Biochemist: The target is a ricin B lectin domain-containing protein from Rhizophagus: MKFNTLLLLLTTLTAVALSQRLGQTIIHLLDQDLYWGLNDTDVVLYPGGVRPAIWTRIPFHDGTSINIDGKSVQYNGDSKPLTIEEPNGSLAQRWIFEDGPEGSFLICSREDINECATAFEEPSGWPKWAVKAENRTYSHLQLWKMYGIPL

The starting minibinder is: NREIIRELFNVLAILLYAFSYFRKEGDDEEEIEKEILKVLKKLVKFIGKKYGLSEEKTEKIYNFLKRQIREFRKNNKADYFEIADFLREELQ

Folding the sequences together gives this model.
């Protein structure tokens, strides 16, 4: 049993025990009925009517992780799909939520703050939409809403 | 009753994150599970007491969440909807 393991769990415990602000959320485009979901490890968008993925945000000192099934959303470079990966504490798995219009957010990588989660319509196939990192433009394809899911 | 369900989900989400993190670090999965379950038990007891649950109901919830962590270890997934259904029925 490692002291580092126990210490990290106790830190996480304290955050959870003190916070009713952590919760399960859905993430969707501001202007379109398209919701963050998964295709294998790729973060994609599904239309309303498809059961949405439920995400948990965990704040850290250097940004926020976005998590599902014990895995974290990762920035993989410019114009690359966002994926879920095993947590590793890297800046590629830390996100900054920048306020946008109408209560929306940009979700930008702590590893490269100019790179933000962006909806991308694929030419064909299903799911029809990917989520990729692209330079910040404040395009409506980069403006996200989040709301808590009542359980 | 929605607050207690949310808190229990937060506990589970954090513990699955921690499990995956230490597994990625190369720690022994049996030891990780042992420590995770100790923490789960303490947190579920704390939450049960906070919301006035009987010891019997608190233990039932703990055993269910323990099973979910063991399934996660095997399958690398948690069934959010199965968990929500159990908690809603138990905490109604």
């Amino acid at each position: 049993m490692k002291f580092n393991t126990l210490l990290l769990l106790l830190t996480t415990l304290t955050a959870v025990a003190l916070s009713q602000r952590l919760g399960q959320t859905i993430i969707h485009l501001l202007d379109q009925d398209l919701y963050w979901g998964l295709n294998d490890t790729d973060v994609v968008l599904y239309p309303g009517g498809v059961r949405p993925a439920i995400w948990t945000r965990i704040p850290f000192h250097d940004g926020t992780s976005i998590n599902i099934d014990g895995k974290s959303v990762q920035y993989n470079g410019d114009s690359k799909p966002l994926t879920i990966e095993e947590p590793n504490g890297s800046l590629a798995q830390r996100w900054i939520f920048e306020d946008g219009p109408e209560g929306s957010f940009l979700i930008c990588s702590r590893e490269d703050i100019n790179e933000c989660a962006t909806a991308f319509e694929e030419p064909s196939g299903w799911p029809k939409w990917a989520v990729k990192a692209e330079n910040r433009t404040y395009s409506h394809l980069q403006l996200w809403k989040m709301y808590g899911i009542p359980l | 009753n929605r607050e207690i369900i949310r808190e229990l989900f937060n506990v589970l989400a954090i513990l699955l994150y921690a499990f995956s993190y230490f597994r990625k670090e190369g720690d022994d999965e049996e030891e990780i599970e042992k420590e995770i379950l100790k923490v789960l038990k303490k947190l579920v007891k704390f939450i049960g007491k906070k919301y006035g649950l009987s010891e019997e109901k608190t233990e039932k919830i703990y055993n269910f969440l323990k099973r979910q962590i063991r399934e996660f270890r095997k399958n690398n997934k948690a069934d959010y909807f199965e968990i929500a259904d159990f908690l809603r029925e138990e905490l109604q």

Structural biologist: Every structure and binding effect here comes from computation, not measurement.

Biochemist: If I swap the binder's Asn10 to Leu and Ser20 to Phe, does predicted binding go down?

Structural biologist: Yes, it drops sharply, and no reliable bound structure emerges. In the starting design, our reference, these first-helix residues hydrogen-bond to the target backbone, Asn10 at Leu22 and Ser20 at Gly70. Neither replacement side chain can do that, so either could be responsible.

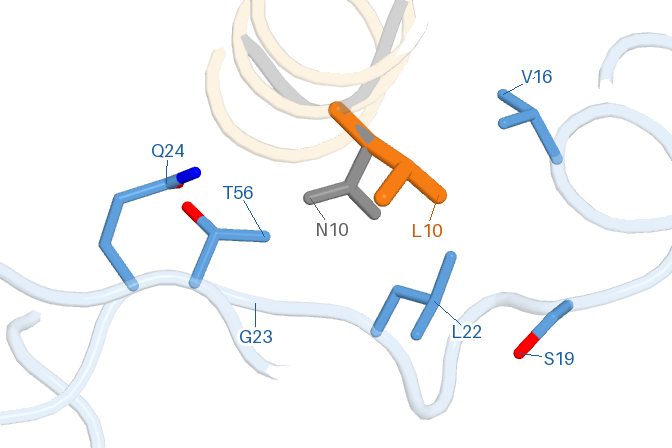
Asn10 to Leu, overlaid on the earlier pose near target Leu22 and Gln24, with the old side chain gray, the new one orange and target residues blue. Throughout, dashed lines are the polar contacts of just the one model drawn; the text follows the consensus of the predictions, so the two can differ.

Biochemist: Are Leu43 to Tyr, Lys50 to Arg and Tyr80 to Phe together a predicted gain in affinity?

Structural biologist: No, they reduce it. Tyr43 gains a hydrogen bond to target Thr14, Arg50 grazes target Leu18, and Phe80 keeps target Ile54 while adding Gln24. However, binder Arg23 loses its salt bridge to target Glu86, and binder Arg88 leaves target Leu151, which may outweigh the gains.

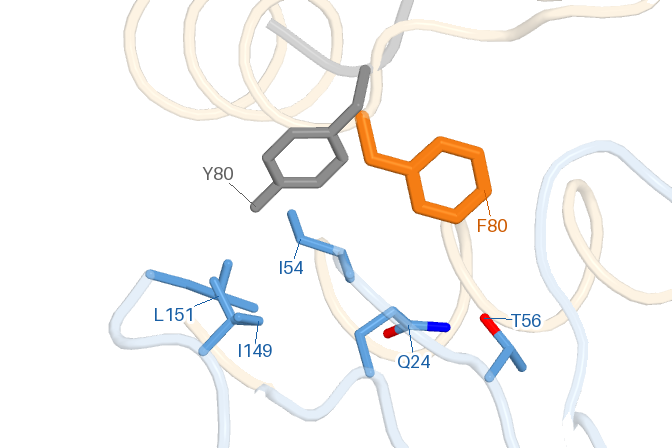
Tyr80 to Phe, with target Gln24 and Ile54.

Biochemist: Tell me whether Tyr80 to Leu alone affects how the binder binds.

Structural biologist: It seems to: predicted binding weakens greatly. Leucine still meets target Ile54 from the fourth helix, and the small shifts elsewhere don't explain such a loss. Tyrosine's broad ring or its hydroxyl may supply something leucine cannot.

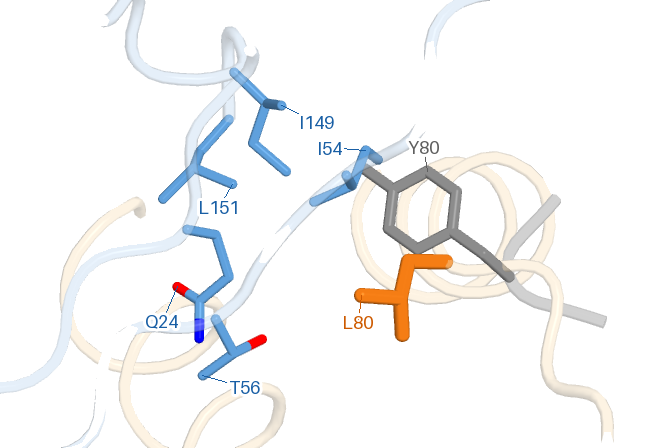
Tyr80 to Leu, with target Ile54 and Thr56.

Biochemist: Do Arg2 to Met, Ile14 to Phe and Phe22 to Ile make this a better binder?

Structural biologist: No, a much worse one by prediction, with no dependable placement. In the reference, Arg2 hydrogen-bonds to the backbone of target Leu151, Ile14 nestles against target Val16, Leu22 and Ile58, and Phe22 meets target Thr5 and Leu9. Methionine forfeits that bond and a ring at 14 may crowd its neighbors, but the effects are inseparable.

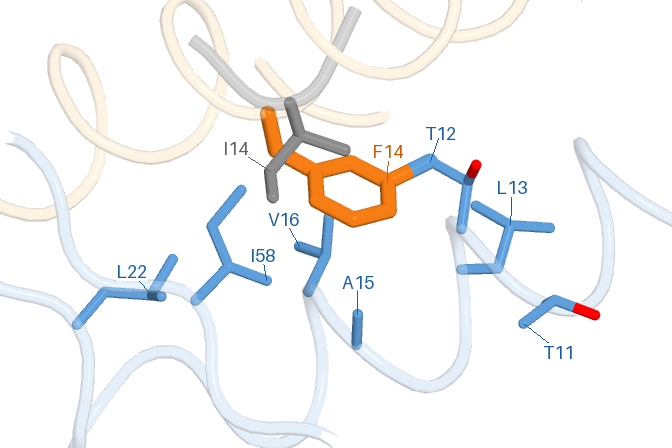
Ile14 to Phe, with target Val16, Leu22 and Ile58.

Biochemist: I need a binder at least as good as the reference. Does the variant with Ala13 to Leu, Leu16 to Trp and Lys24 to Leu clear that bar?

Structural biologist: No, it is predicted to fall far short, without a convincing complex. Ala13 originally sits against target Thr56, Leu16 skims target Gly70, and Lys24 lies along target Glu86. Added bulk at 13 or 16 could hold the helix away, and leucine at 24 removes a positive charge beside an acid.

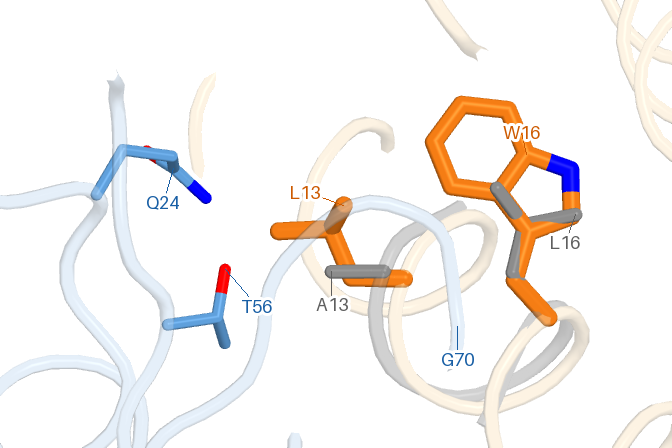
Ala13 to Leu and Leu16 to Trp, with target Thr56 and Gly70.

Biochemist: If I introduce Arg2 to Tyr, Arg6 to Leu and Asn76 to Asp, does binding go down?

Structural biologist: Yes, the prediction drops steeply and the binding position becomes uncertain. The reference has Arg2 against target Pro150 and Leu151, Arg6 against target Gly23, and Asn76 just reaching target Asp69 and Lys71. Losing the arginines near the target's C-terminus could hurt, as could placing an acid near Asp69.

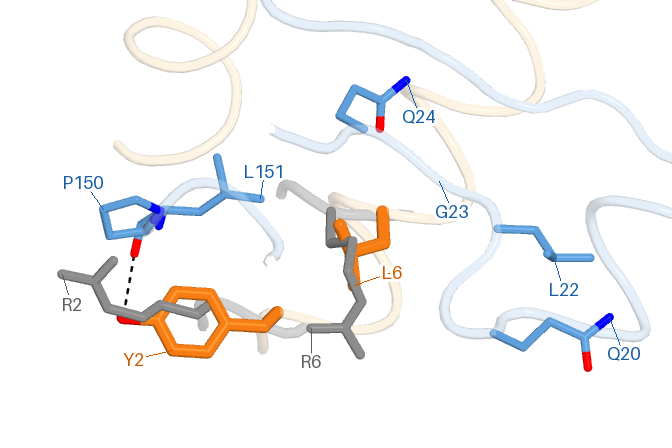
Arg2 to Tyr and Arg6 to Leu, with target Gly23, Pro150 and Leu151.

Biochemist: Is combining Ala13 to Glu, Val39 to Ile and Tyr51 to Phe expected to gain affinity?

Structural biologist: No, expected affinity falls heavily, with no trustworthy structure. Val39 and Tyr51, on the second helix, have no consistent target contact in the reference, so suspicion falls on position 13. As with leucine, I infer too little room against target Thr56, though neither swap appears alone.

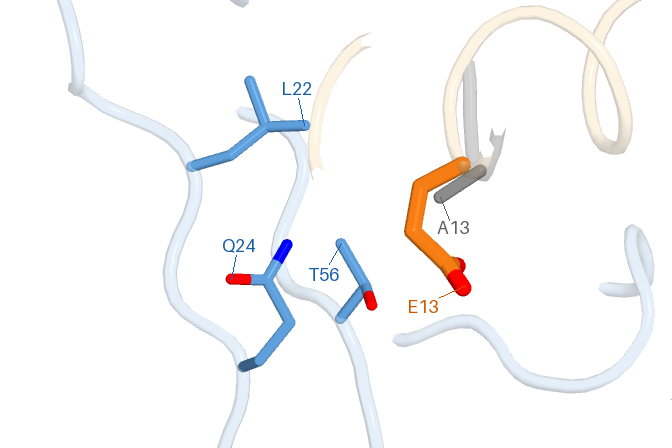
Ala13 to Glu, with target Leu22, Gln24 and Thr56.

Biochemist: Tell me whether Ile14 to Gln, Arg23 to Glu and Lys77 to Met affect binding.

Structural biologist: They seem to: modelled binding weakens drastically, leaving no settled arrangement. Glutamine brings a polar group to isoleucine's greasy patch, and Glu23 would face target Glu86 with a like charge instead of a salt bridge. Lys77 only brushes target Asp69, so it seems a less likely cause.

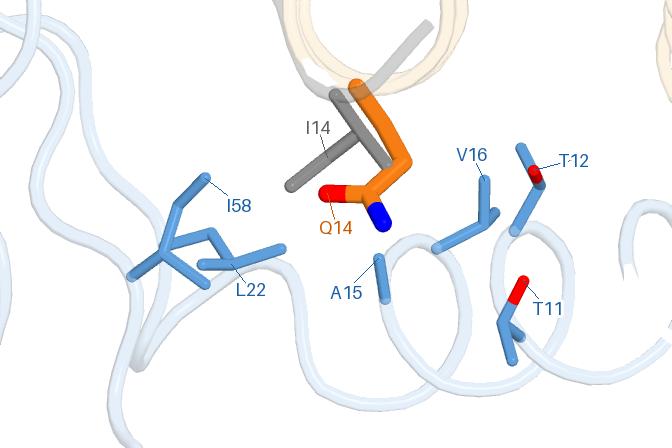
Ile14 to Gln, with target Val16, Leu22 and Ile58.

Biochemist: Does Phe22 to Ala make this a better binder?

Structural biologist: Yes, it does in the prediction, and this becomes the reference. The ring lay against target Thr5 and Leu9, whereas alanine meets target Leu6. Binder Tyr17 now reaches target Leu13, and binder Ala18 reaches target Leu9 and Leu10. Removing bulk probably lets the target's N-terminal helix settle closer, although Arg2 loses its hydrogen bond and Ile14 leaves target Val16.

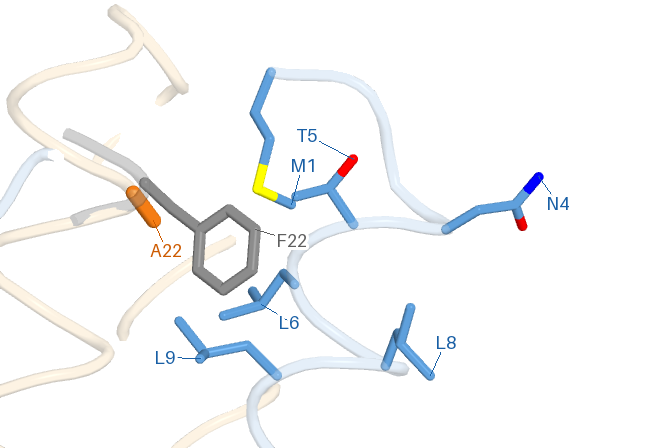
Phe22 to Ala, with target Thr5, Leu6 and Leu9.

Biochemist: Does a variant with Tyr17 to Leu and Glu25 to Phe at least match this reference?

Structural biologist: No, it falls far short in the prediction and finds no clear position. Tyr17 spans target Leu9, Leu13, Ile58, Phe60, Asn67 and Pro87, while Glu25 hardly reaches target Met1. Leucine probably cannot fill that broad site, though Phe25 may contribute.

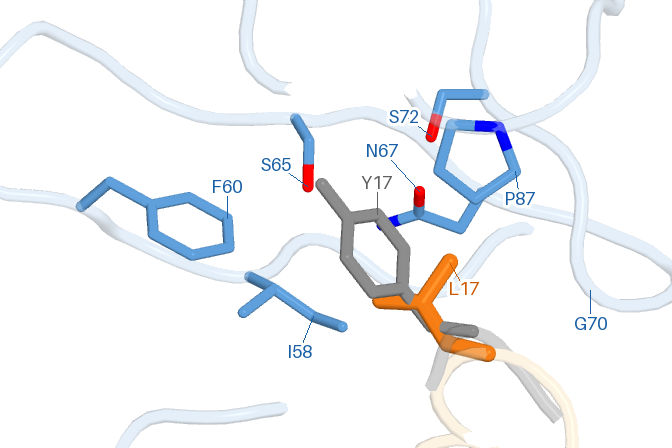
Tyr17 to Leu, with target Ile58, Phe60, Asn67 and Pro87.

Biochemist: If I introduce Glu25 to Gln and Ala84 to Leu, does predicted binding go down?

Structural biologist: No, it goes up, and both swaps carry forward. Gln25 has no steady partner, while Leu84 extends alanine's faint contact with target Leu151 to Ile149 and Pro150. Binder Arg88 gains a hydrogen bond to target Pro150's backbone, and binder Ile47 meets target Leu18. A better fit to the hydrophobic tail is plausible, but removing the charge at 25 may also matter.

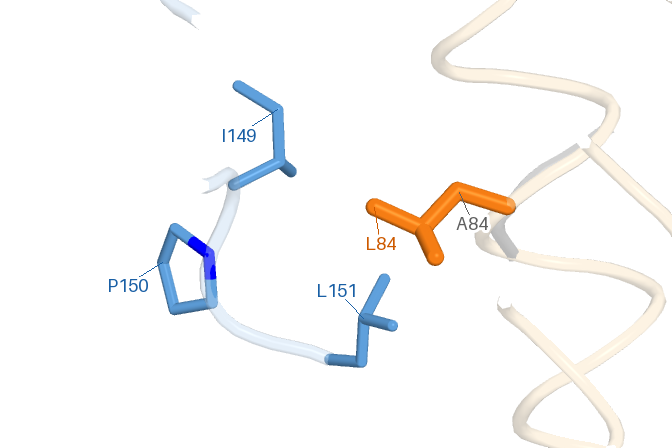
Ala84 to Leu, with target Ile149, Pro150 and Leu151.

Biochemist: Is Ala18 to Val a gain-of-affinity substitution?

Structural biologist: No, it reduces computed affinity. Valine touches target Leu9 as well as alanine's partner Leu10, and binder Ile14 gains target Leu22 and Ile58, but binder Ile36 loses target Leu10. The branched side chain may wedge the helices apart, and valine also favors helices less than alanine does.

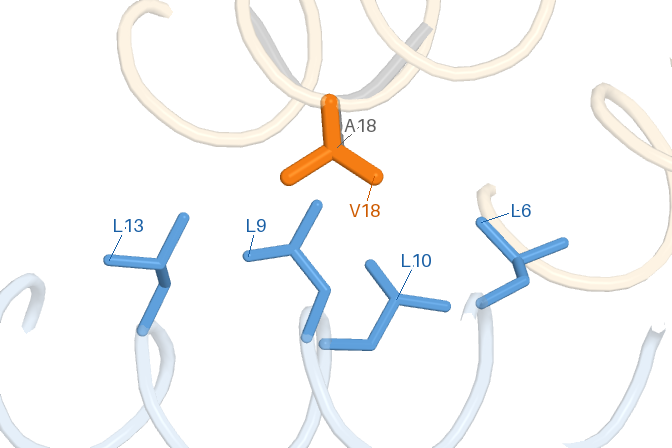
Ala18 to Val, with target Leu9 and Leu10.

Biochemist: Tell me whether Lys24 to Asn, Asp27 to Val and Phe81 to Trp affect binding.

Structural biologist: They seem to: predicted binding improves, giving a new reference. Asn24 stays against target Glu86 and adds a hydrogen bond to target Pro87's backbone, so a positive charge there looks dispensable. Val27 rests on target Lys2, which aspartate only skimmed. Trp81 keeps target Arg51 and Ile54, reaches Pro150, and hydrogen-bonds to Pro52's backbone, which phenylalanine's ring cannot do. Some contact with target Leu10 and Leu18 is lost, and no single swap can take the credit.

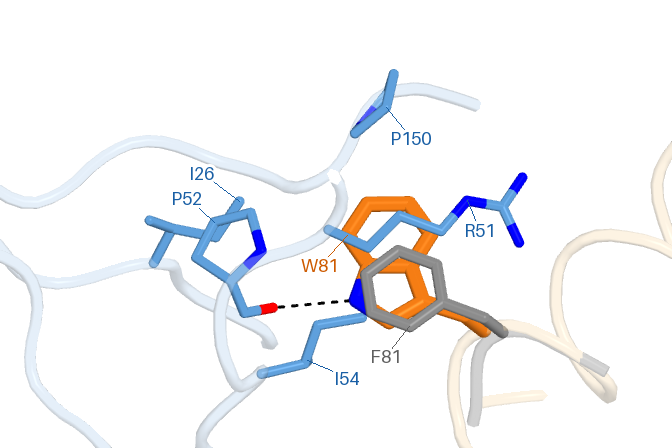
Phe81 to Trp, with target Arg51, Pro52, Ile54 and Pro150.

Biochemist: Does Tyr21 to Phe make this a better binder?

Structural biologist: No, it is predicted to be about the same, so Tyr21 stays. Either ring lies against target Leu9, Pro87 and Asn88, suggesting that the hydroxyl adds little. Binder Arg6 and Arg88 slip off target Leu151 without evident cost.

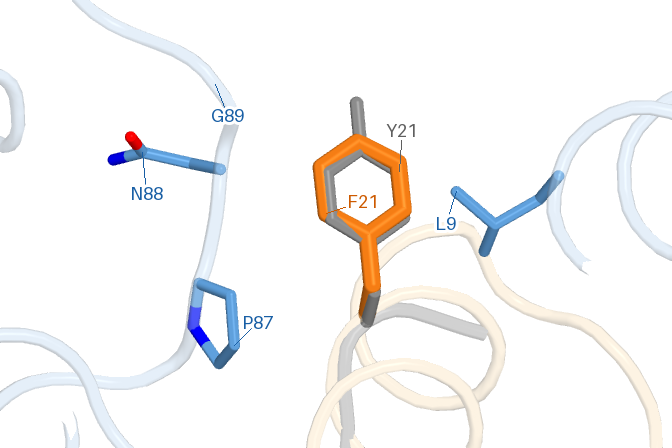
Tyr21 to Phe, with target Leu9, Pro87 and Asn88.

Biochemist: I need at least the reference's performance. Does combining Asn10 to Phe, Asp85 to Tyr and Gln92 to Val clear that bar?

Structural biologist: No, it is predicted to fall far short. Phe10 finds target Val16, Ala17, Gly23 and Thr56, but gives up asparagine's hydrogen bond to target Gln24. Tyr85 loses the salt bridge to target Arg51, and Val92 the hydrogen bond to target Leu151's backbone. The new packing apparently cannot repay those polar losses.

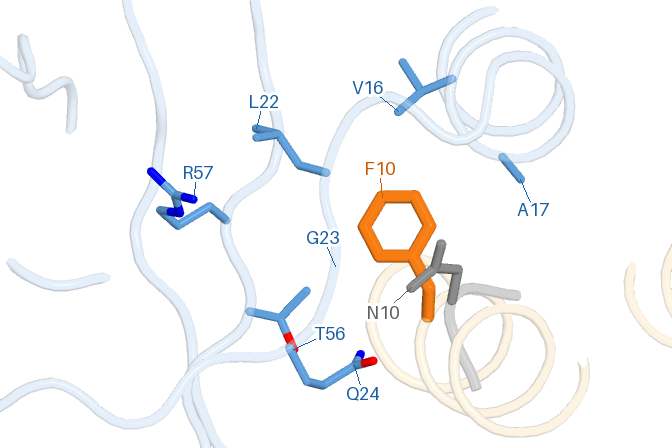
Asn10 to Phe, with target Val16, Ala17, Gly23, Gln24 and Thr56.

Biochemist: Which design comes out best overall?

Structural biologist: The one carrying Phe22 to Ala, Lys24 to Asn, Glu25 to Gln, Asp27 to Val, Phe81 to Trp and Ala84 to Leu. It is predicted to bind far better than the start, with a confidently modelled interface: NREIIRELFNVLAILLYAFSYARNQGVDEEEIEKEILKVLKKLVKFIGKKYGLSEEKTEKIYNFLKRQIREFRKNNKADYWEILDFLREELQ

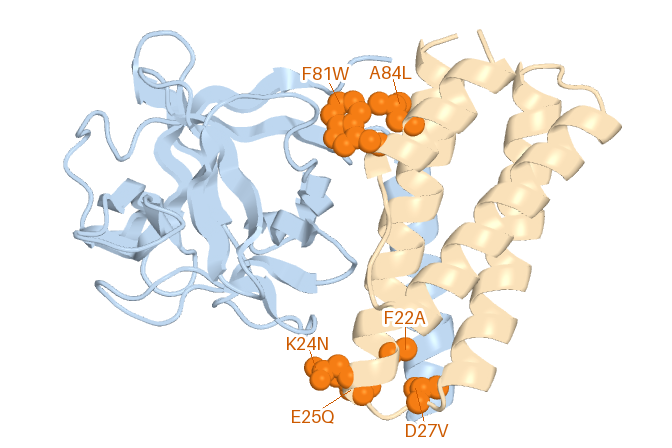
The final complex, with the target pale blue, the binder pale orange and side chains that differ from the start as orange spheres.

Biochemist: So what does this target want from a binder?

Structural biologist: The predictions favor a closely fitted first helix: Tyr17 across target Ile58, Phe60 and Pro87, Ile14 against target Leu22 and Ile58, and either Tyr or Phe at 21. They favor alanine at 18 and 22, facing the target's leucine-rich helix, and probably at 13.

On the fourth helix they favor tyrosine at 80 against target Ile54 and, on evidence from combined swaps, tryptophan at 81 by target Pro52 and leucine at 84 by target Ile149.

Around that core they favor hydrogen-bonding side chains at binder positions 10, 20, 24 and 92, and salt bridges from binder Arg23 to target Glu86 and binder Asp85 to target Arg51, though none of these is varied alone. They argue against crowding the small positions, replacing Tyr17 or Tyr80 with leucine, and trading paired polar groups for hydrophobic bulk.